Variants of a minibinder against bacterial threonine dehydratase

The target was a bacterial threonine dehydratase, possibly a single domain of the enzyme.

Target sequence: MLRAPVYEAAQVTPLQKMEKLSSRLDNVILVKREDRQPVHSFKLRGAYAMMAGLTEEQKAHGVITASAGNHAQGVAFSSARLGVKSLIVMPKATADIKVDAVRGFGGEVLLHGANFDEAKAKAIELAQQQGFTWVPPFDHPMVIAGQGTLALELLQQDSHLDRVFVPVGGGGLAAGVAVLIKQLMRKSK

Starting minibinder, 91 residues: HRPKIISVRVEADPDDGTVEVPVALKNPDGTYLVVVQRALPDAIENYDDDAIKEHEGIYEPDENGVLYVPGPAGTVEVDVSDIEVPTFRNL

This is the structural model for those sequences.
């Protein structure tokens, strides 16, 4: 239980009732406090889960991704925790506050391209040329599994959930939550 | 019995650190009462009503089950086509 790979870096976050909103809407409205994660988002769960499973050779070469937001911070934090180098590629016009946040978590930043697609293309090119392992934001099985630990955690904290509003961030979290909720709804019938 | 609703929108905005909490409640006529709150985490936790920005309204979903709702930081897209797991994103 304490040896779950994700929980080497992520925390169990509160499932907190919004008392005033619940009372006003005559409902039970809960918030899953992933803003209390070390990187202030759930993205750490997927990034760490994937990166913890890398070979020692992959870890020695380092990881690369393209992102200016929460995925970038999740990769940078996970990399520092694992003692792995991380290179984060961002568009040239990325705001300094976003660059500084990633650097603050221990990530190295490369500014490249006019937009995200060009930054991503550069990251993939460097992965191939220099042996960095690409850390995708959502479409890797271990990233999806890591995001899915939030869904398991949520259901352990409250087994009587009727609706779960999930942010769309490329779909990994939404897919994990949907699968688990629907499986439990089917069994509780 | 009132449906228990969880908003799993608890990633802070990387630009300003705010958290957004959208909730949509289905009315019998098929419209939705939607509330979108946005605040610093401490304002939500401490029930600081003066620091919480909020938008509320009644919306009809489009043909794909999507609501386009004004929020404190701009339009929020809320997809209610999956009743158990609605999704949202800022536009």
């Amino acid at each position: 239980m304490l040896r779950a790979p994700v929980y080497e870096a992520a925390q169990v976050t509160p499932l907190q009732k919004m008392e005033k909103l619940s009372s006003r809407l005559d409902n039970v409205i809960l918030v899953k406090r992933e803003d209390r994660q070390p990187v202030h988002s759930f993205k750490l769960r997927g990034a760490y889960a994937m990166m913890a499973g890398l070979t020692e050779e992959q870890k020695a070469h380092g990881v690369i991704t393209a992102s200016a937001g929460n995925h970038a911070q999740g990769v940078a934090f996970s990399s520092a925790r694992l003692g792995v180098k991380s290179l984060i590629v961002m568009p040239k016009a990325t705001a300094d506050i976003k660059v500084d946040a990633v650097r603050g978590f221990g990530g190295e930043v490369l500014l490249h391209g006019a937009n995200f697609d060009e930054a991503k293309a550069k990251a993939i090119e460097l992965a191939q040329q220099q042996g960095f392992t690409w850390v995708p934001p959502f479409d890797h099985p271990m990233v999806i599994a890591g995001q899915g630990t939030l869904a398991l955690e949520l259901l352990q904290q409250d087994s009587h959930l009727d609706r779960v509003f999930v942010p769309v961030g490329g779909g990994g979290l939404a897919a994990g939550v949907a699968v688990l909720i629907k499986q439990l709804m089917r069994k509780s019938k | 019995h009132r449906p228990k609703i969880i908003s799993v929108r608890v990633e802070a905005d990387p630009d300003d650190g705010t958290v957004e909490v959208p909730v949509a409640l289905k009315n019998p006529d098929g419209t939705y009462l939607v509330v979108v709150q946005r605040a610093l985490p401490d304002a939500i936790e401490n029930y600081d009503d003066d620091a919480i920005k909020e938008h509320e309204g009644i919306y009809e979903p489009d043909e794909n089950g999507v609501l386009y709702v004004p929020g404190p930081a701009g339009t929020v897209e809320v997809d209610v086509s999956d009743i158990e797991v609605p999704t949202f994103r800022n536009l």

All structures and outcomes here were computed, and none was confirmed by experiment.

The D49E, F88Y mutant showed neither gain nor loss in predicted binding, so the starting design remained the parent, the best design so far and the basis for the next mutant. Binder Glu49 kept the salt bridge that aspartate had made with target Lys20. Binder Phe88 had rested against target Phe165, Val166 and Pro167, with backbone hydrogen bonds to Val166 and Val168, whereas tyrosine kept only the packing against Val166. The contacts did not explain why this cost so little.

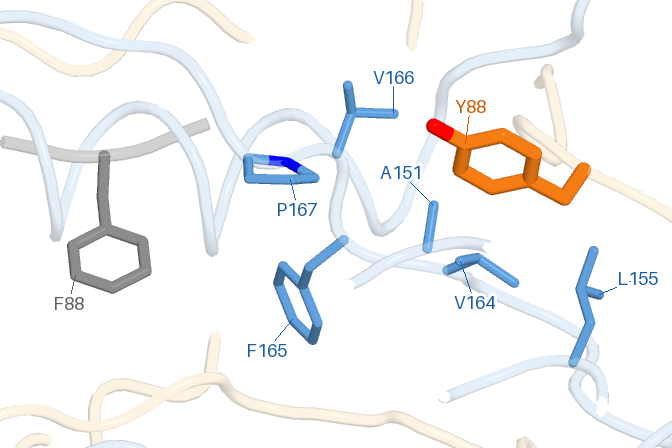
F88Y near target Phe165, Val166 and Pro167, with the old side chain gray, the new one orange and target residues blue. The close-ups each come from a single predicted structure, whose polar contacts are dashed; some don't hold up in repeat predictions, and the text doesn't count them.

With R2K and P41Q, the binder was predicted to bind far less readily. In the parent, Arg2 formed a salt bridge with target Asp26, and binder Pro41, in the first helix, grazed target Arg33 and Asp35. The mutant could not be placed reliably on the target, and neither edit could be blamed alone.

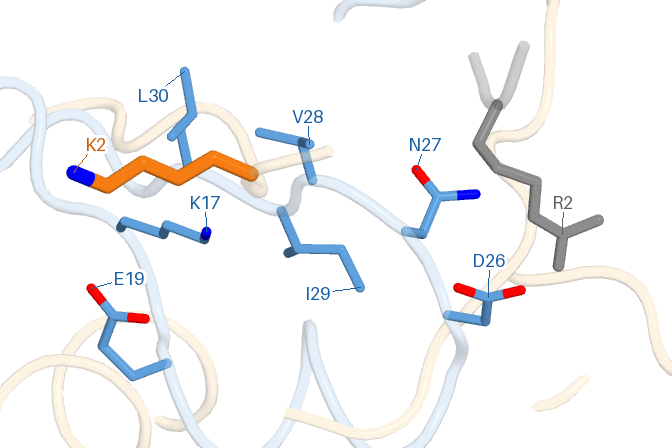
R2K with target Asp26, Asn27 and Val28.

The binder carrying P3K, I5N and V35Q fell far short of the parent in predicted binding. Binder Pro3 and Ile5 had only brushed the target, while binder Val35 lay against target Leu25. Making three nonpolar positions polar may have disturbed the fold or the interface, but the modelled complex was too uncertain to show which.

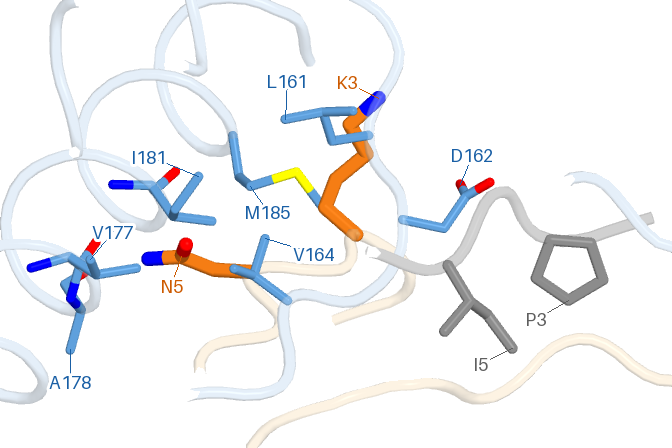
I5N and P3K with target Leu161, Asp162 and Val164.

The I5R mutant was predicted to bind better and became the parent. Ile5, in the binder's first strand, had made only glancing contact with target Val28, Leu30 and Arg163. Arginine lay against target Val28, His160 and Leu161, formed a salt bridge with Asp158, and made backbone hydrogen bonds to Asp162 and Arg163. Its long aliphatic stem and charged tip probably suited a site where nonpolar residues adjoined an acid. The binder's first helix also gained hydrogen bonds to target Gln16 and Arg33.

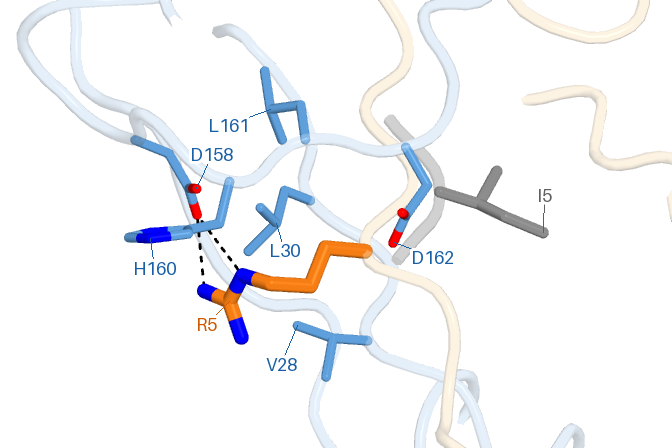
I5R with target Val28, Asp158, His160 and Leu161.

Given S7V, the binder was expected to bind much as before, and serine was retained. Binder Ser7 touched target Leu154 and Leu161 and paired its backbone with Arg163 and Phe165. Valine preserved all this and also reached target Leu15, Leu30 and Val164. The extra nonpolar contact brought no clear benefit, suggesting that side-chain packing here was not limiting.

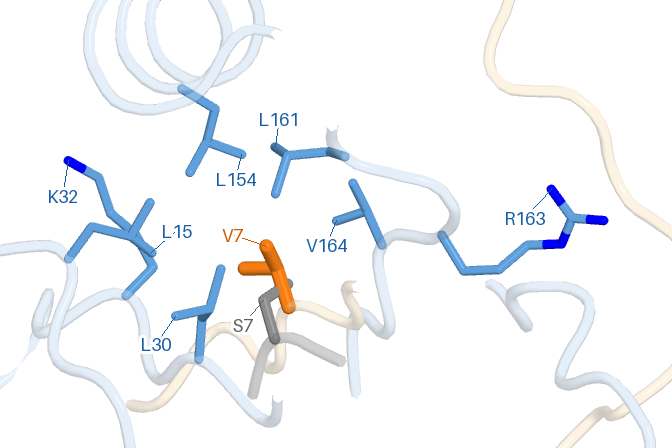
S7V with target Leu15, Leu30, Leu154 and Leu161.

The binder carrying S7Y roughly matched the parent in modelled binding and was not kept. Tyrosine reached target Leu15 and Leu30 and hydrogen-bonded to Asp158, but the binder shifted, losing the backbone pairing at position 7 and part of Arg5's hold on target Leu161 and Asp162. The gains and losses plausibly cancelled.

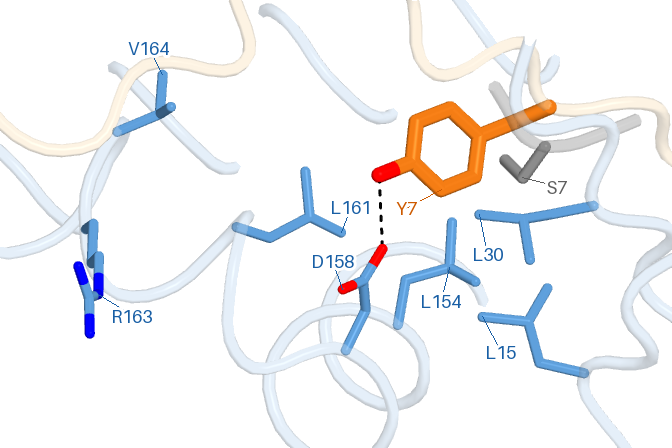
S7Y with target Leu15, Leu30, Asp158 and Leu161.

The I6T mutant was predicted to bind far worse and was dropped. Binder Ile6 had paired its backbone with target Val28 and Leu30 while its side chain nestled among Ile29, Arg163 and Phe165. Threonine held no stable contact. Both residues are beta-branched and suit strands, so the likely cause was putting a smaller, more polar side chain where hydrophobic bulk had anchored the strand.

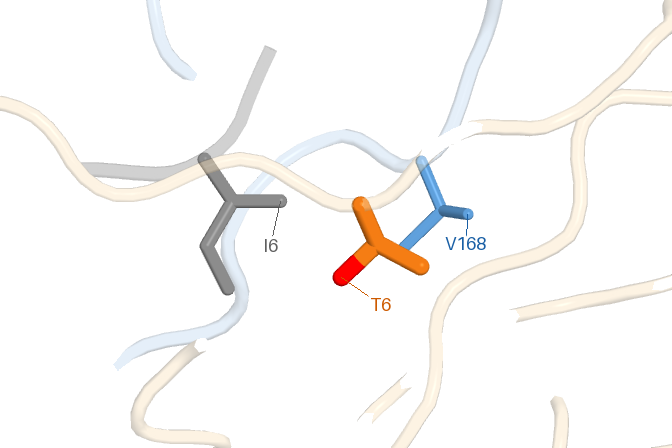
I6T with target Val168.

With S7L, D15W and F88N, the binder was expected to bind far less readily. Binder Leu7 kept serine's contacts and added target Val164. Binder Trp15 leaned on target Ile97 and Lys98 but gave up aspartate's salt bridge to that lysine. Binder Asn88 lost all of phenylalanine's hold on the target stretch from Phe165 to Val168. The latter two edits seemed the likelier causes, though neither was tested alone.

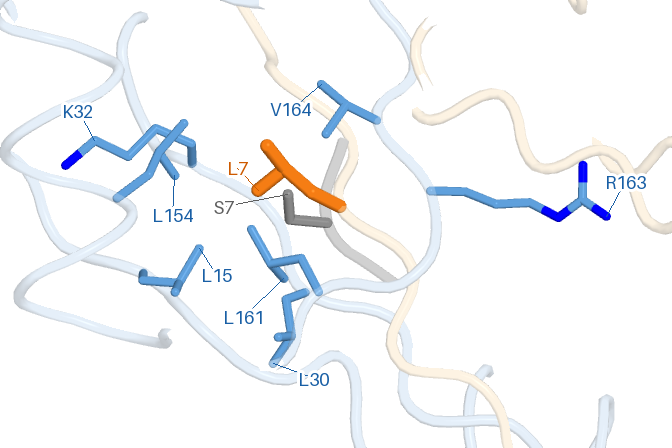
S7L with target Leu154, Leu161 and Val164.

The binder carrying E11H underperformed the parent in predicted binding. Glu11, in the loop after the binder's first strand, had touched target Ser41 and Phe42, formed a salt bridge with Lys43 and hydrogen-bonded to Asn70. Histidine lay against target Ser41 and Pro167 with neither polar link, suggesting that this site favored a carboxylate.

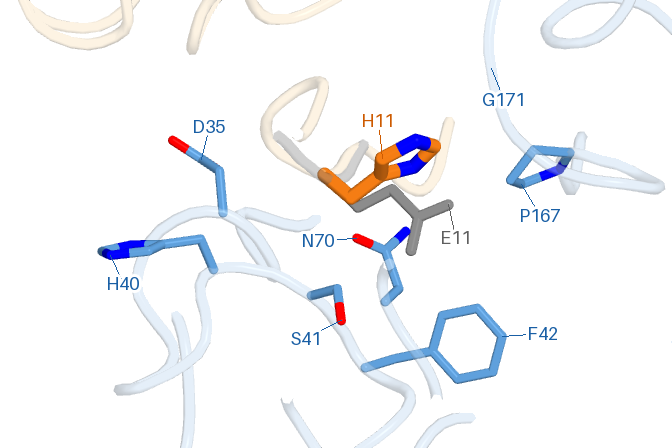
E11H with target Ser41, Phe42, Asn70 and Pro167.

The E54R mutant had weaker computed binding and was set aside. Glu54, in the binder's fourth strand, had formed a salt bridge with target Arg24. The edit put a positive charge beside that same arginine, probably turning attraction into repulsion.

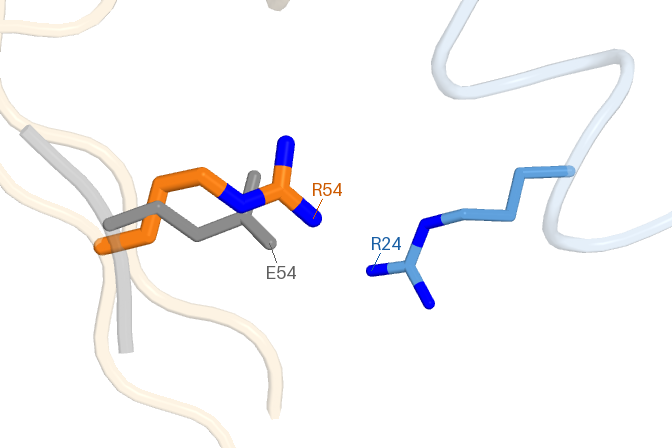
E54R with target Arg24.

After R5W, the binder was predicted to bind far less readily. Binder Arg5's salt bridge to target Asp158 vanished. Tryptophan instead paired its backbone with target Val28 and Leu30 and sat against Ile29, Arg163 and Phe165. These had been the contacts of binder Ile6, which now lost its packing against target Ile29 and Phe165. The strand appeared to have slipped by one residue, perhaps because the large ring preferred its neighbor's hydrophobic site.

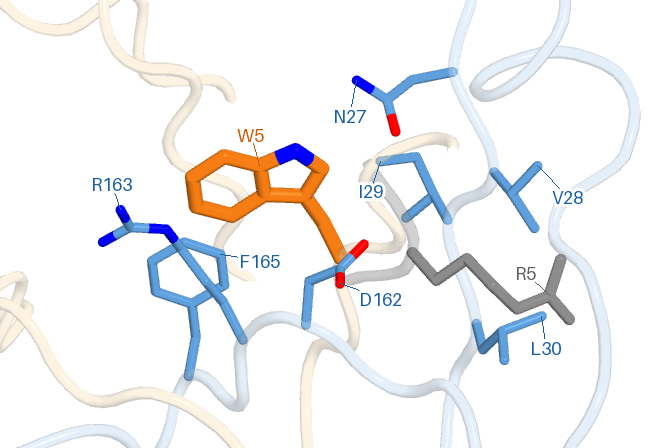
R5W with target Val28, Ile29, Arg163 and Phe165.

The binder carrying E56K, E84F and F88A fell far below the parent in modelled binding. Binder Glu56 had formed a salt bridge with target Arg24, binder Glu84 had paired its backbone with target Val164, and binder Phe88 had covered target Phe165 to Pro167. None of the replacements kept a lasting contact. The binder also shifted, and its Val23, Leu25 and Val35 lost their nonpolar contacts. The damage could not be assigned to any one edit.

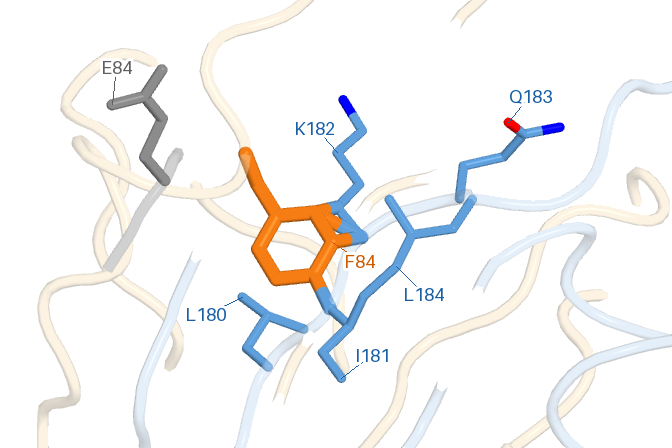
E84F with target Ile181, Lys182 and Gln183.

The L25D, Y47E, L91V mutant had better predicted binding and became the parent. Binder Asp25 traded packing against the target's own Leu25 for a hydrogen bond to target Asn27 and a salt bridge with Arg163. Binder Glu47, like tyrosine, lay along target Met18, Glu19 and Lys20, but replaced a hydrogen bond to the Lys17 backbone with bonds to the Glu19 and Lys20 backbone. A carboxylate suits the exposed amide groups at the start of a helix, which may have helped here. Binder position 91 had no persistent contact before or after. The separate contributions remained unresolved.

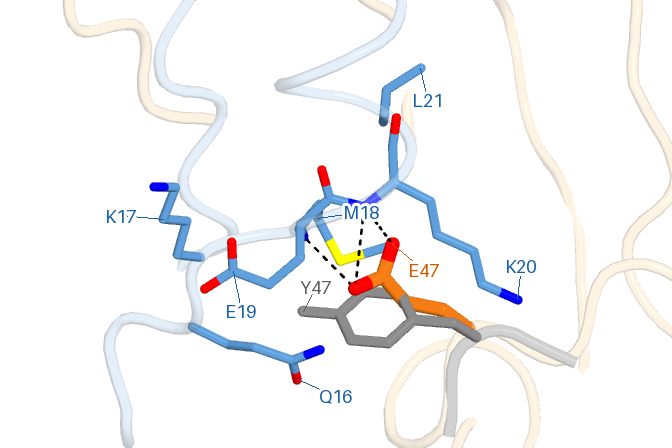
Y47E with target Lys17, Met18, Glu19 and Lys20.

With K4R, the binder was expected to bind about as before, and lysine stayed. At binder position 4, both residues used their backbone to hydrogen-bond to target Asn27 and Val28, and both touched Asp162. Arginine lost lysine's packing against target Arg163 but still held a like charge near it, so the local chemistry changed little.

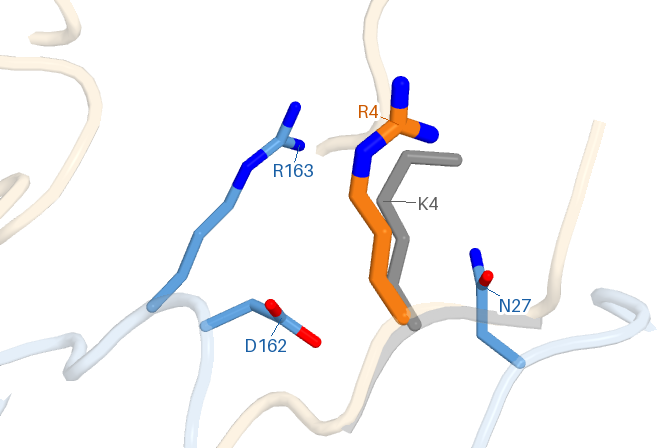
K4R with target Asn27, Asp162 and Arg163.

The binder carrying V19K and E47W trailed the parent by a wide margin in predicted binding. Binder Val19 had rested against target Asp35, and binder Glu47 had bonded to the target backbone at Glu19 and Lys20. A tryptophan side chain cannot accept such hydrogen bonds, but no trustworthy arrangement of the complex emerged, leaving the cause unsettled.

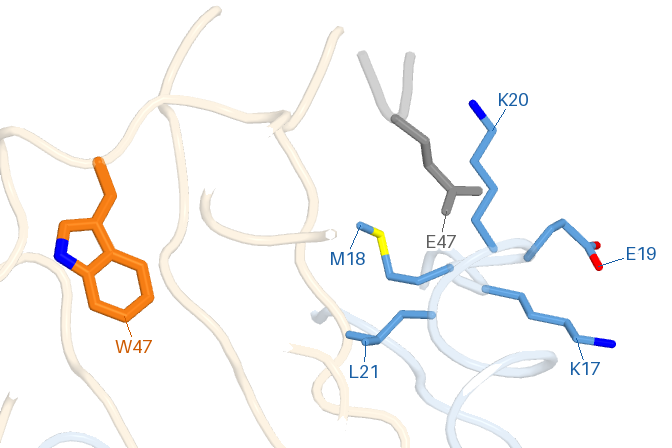
E47W with target Met18, Glu19 and Lys20.

The R9I, D25L mutant was predicted to bind better and was kept. Binder Arg9 had touched target Phe42, Leu150 and Pro167. Isoleucine gave up Phe42, added target Lys32, Leu154 and Val164, and preserved the backbone pairing with Phe165. A branched hydrophobic residue plausibly suited this largely nonpolar patch. Binder position 25 returned to leucine, exchanging its polar links to target Asn27 and Arg163 for renewed contact with target Leu25. Either edit, or both, could have supplied the gain.

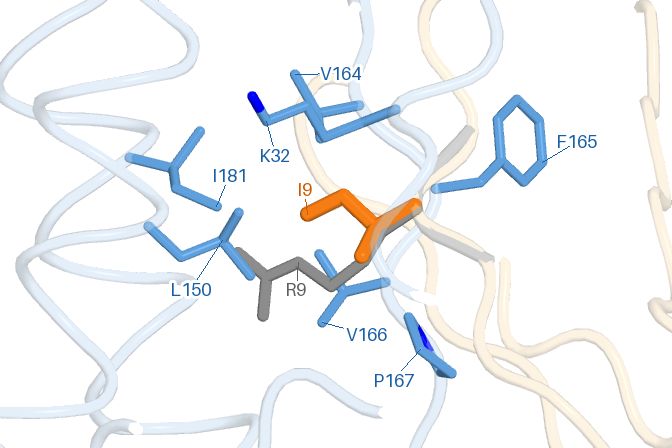
R9I with target Lys32, Leu150, Val164 and Pro167.

That mutant was the best overall, with far better predicted binding than the start and a confidently modelled interface. It differed from the start by I5R, R9I, Y47E and L91V.

Final sequence: HRPKRISVIVEADPDDGTVEVPVALKNPDGTYLVVVQRALPDAIENEDDDAIKEHEGIYEPDENGVLYVPGPAGTVEVDVSDIEVPTFRNV

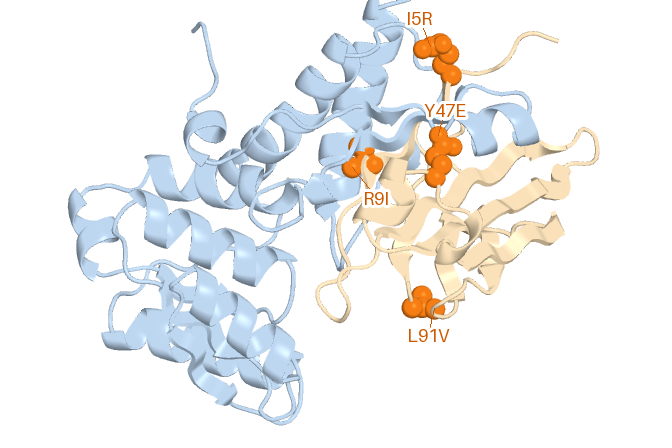
The whole final complex, with the target pale blue, the binder pale orange and side chains differing from the start as orange spheres.

Taken together, the predictions favored a binder whose first strand paired with two target segments, Val28 to Asp35 and Asp162 to Phe165. Along that strand they favored arginine at position 5, reaching target Asp158, and hydrophobic isoleucine at 6, while position 7 tolerated serine, valine or tyrosine. Beyond it they favored acids at binder positions 11 and 54, facing target Lys43 and Arg24. Support was less direct, coming from combined edits, for isoleucine at binder position 9, glutamate at 47 and an aromatic ring at 88. The predictions argued against tryptophan at 5, a smaller polar residue at 6, loss of the carboxylate at 11 and a positive charge facing target Arg24.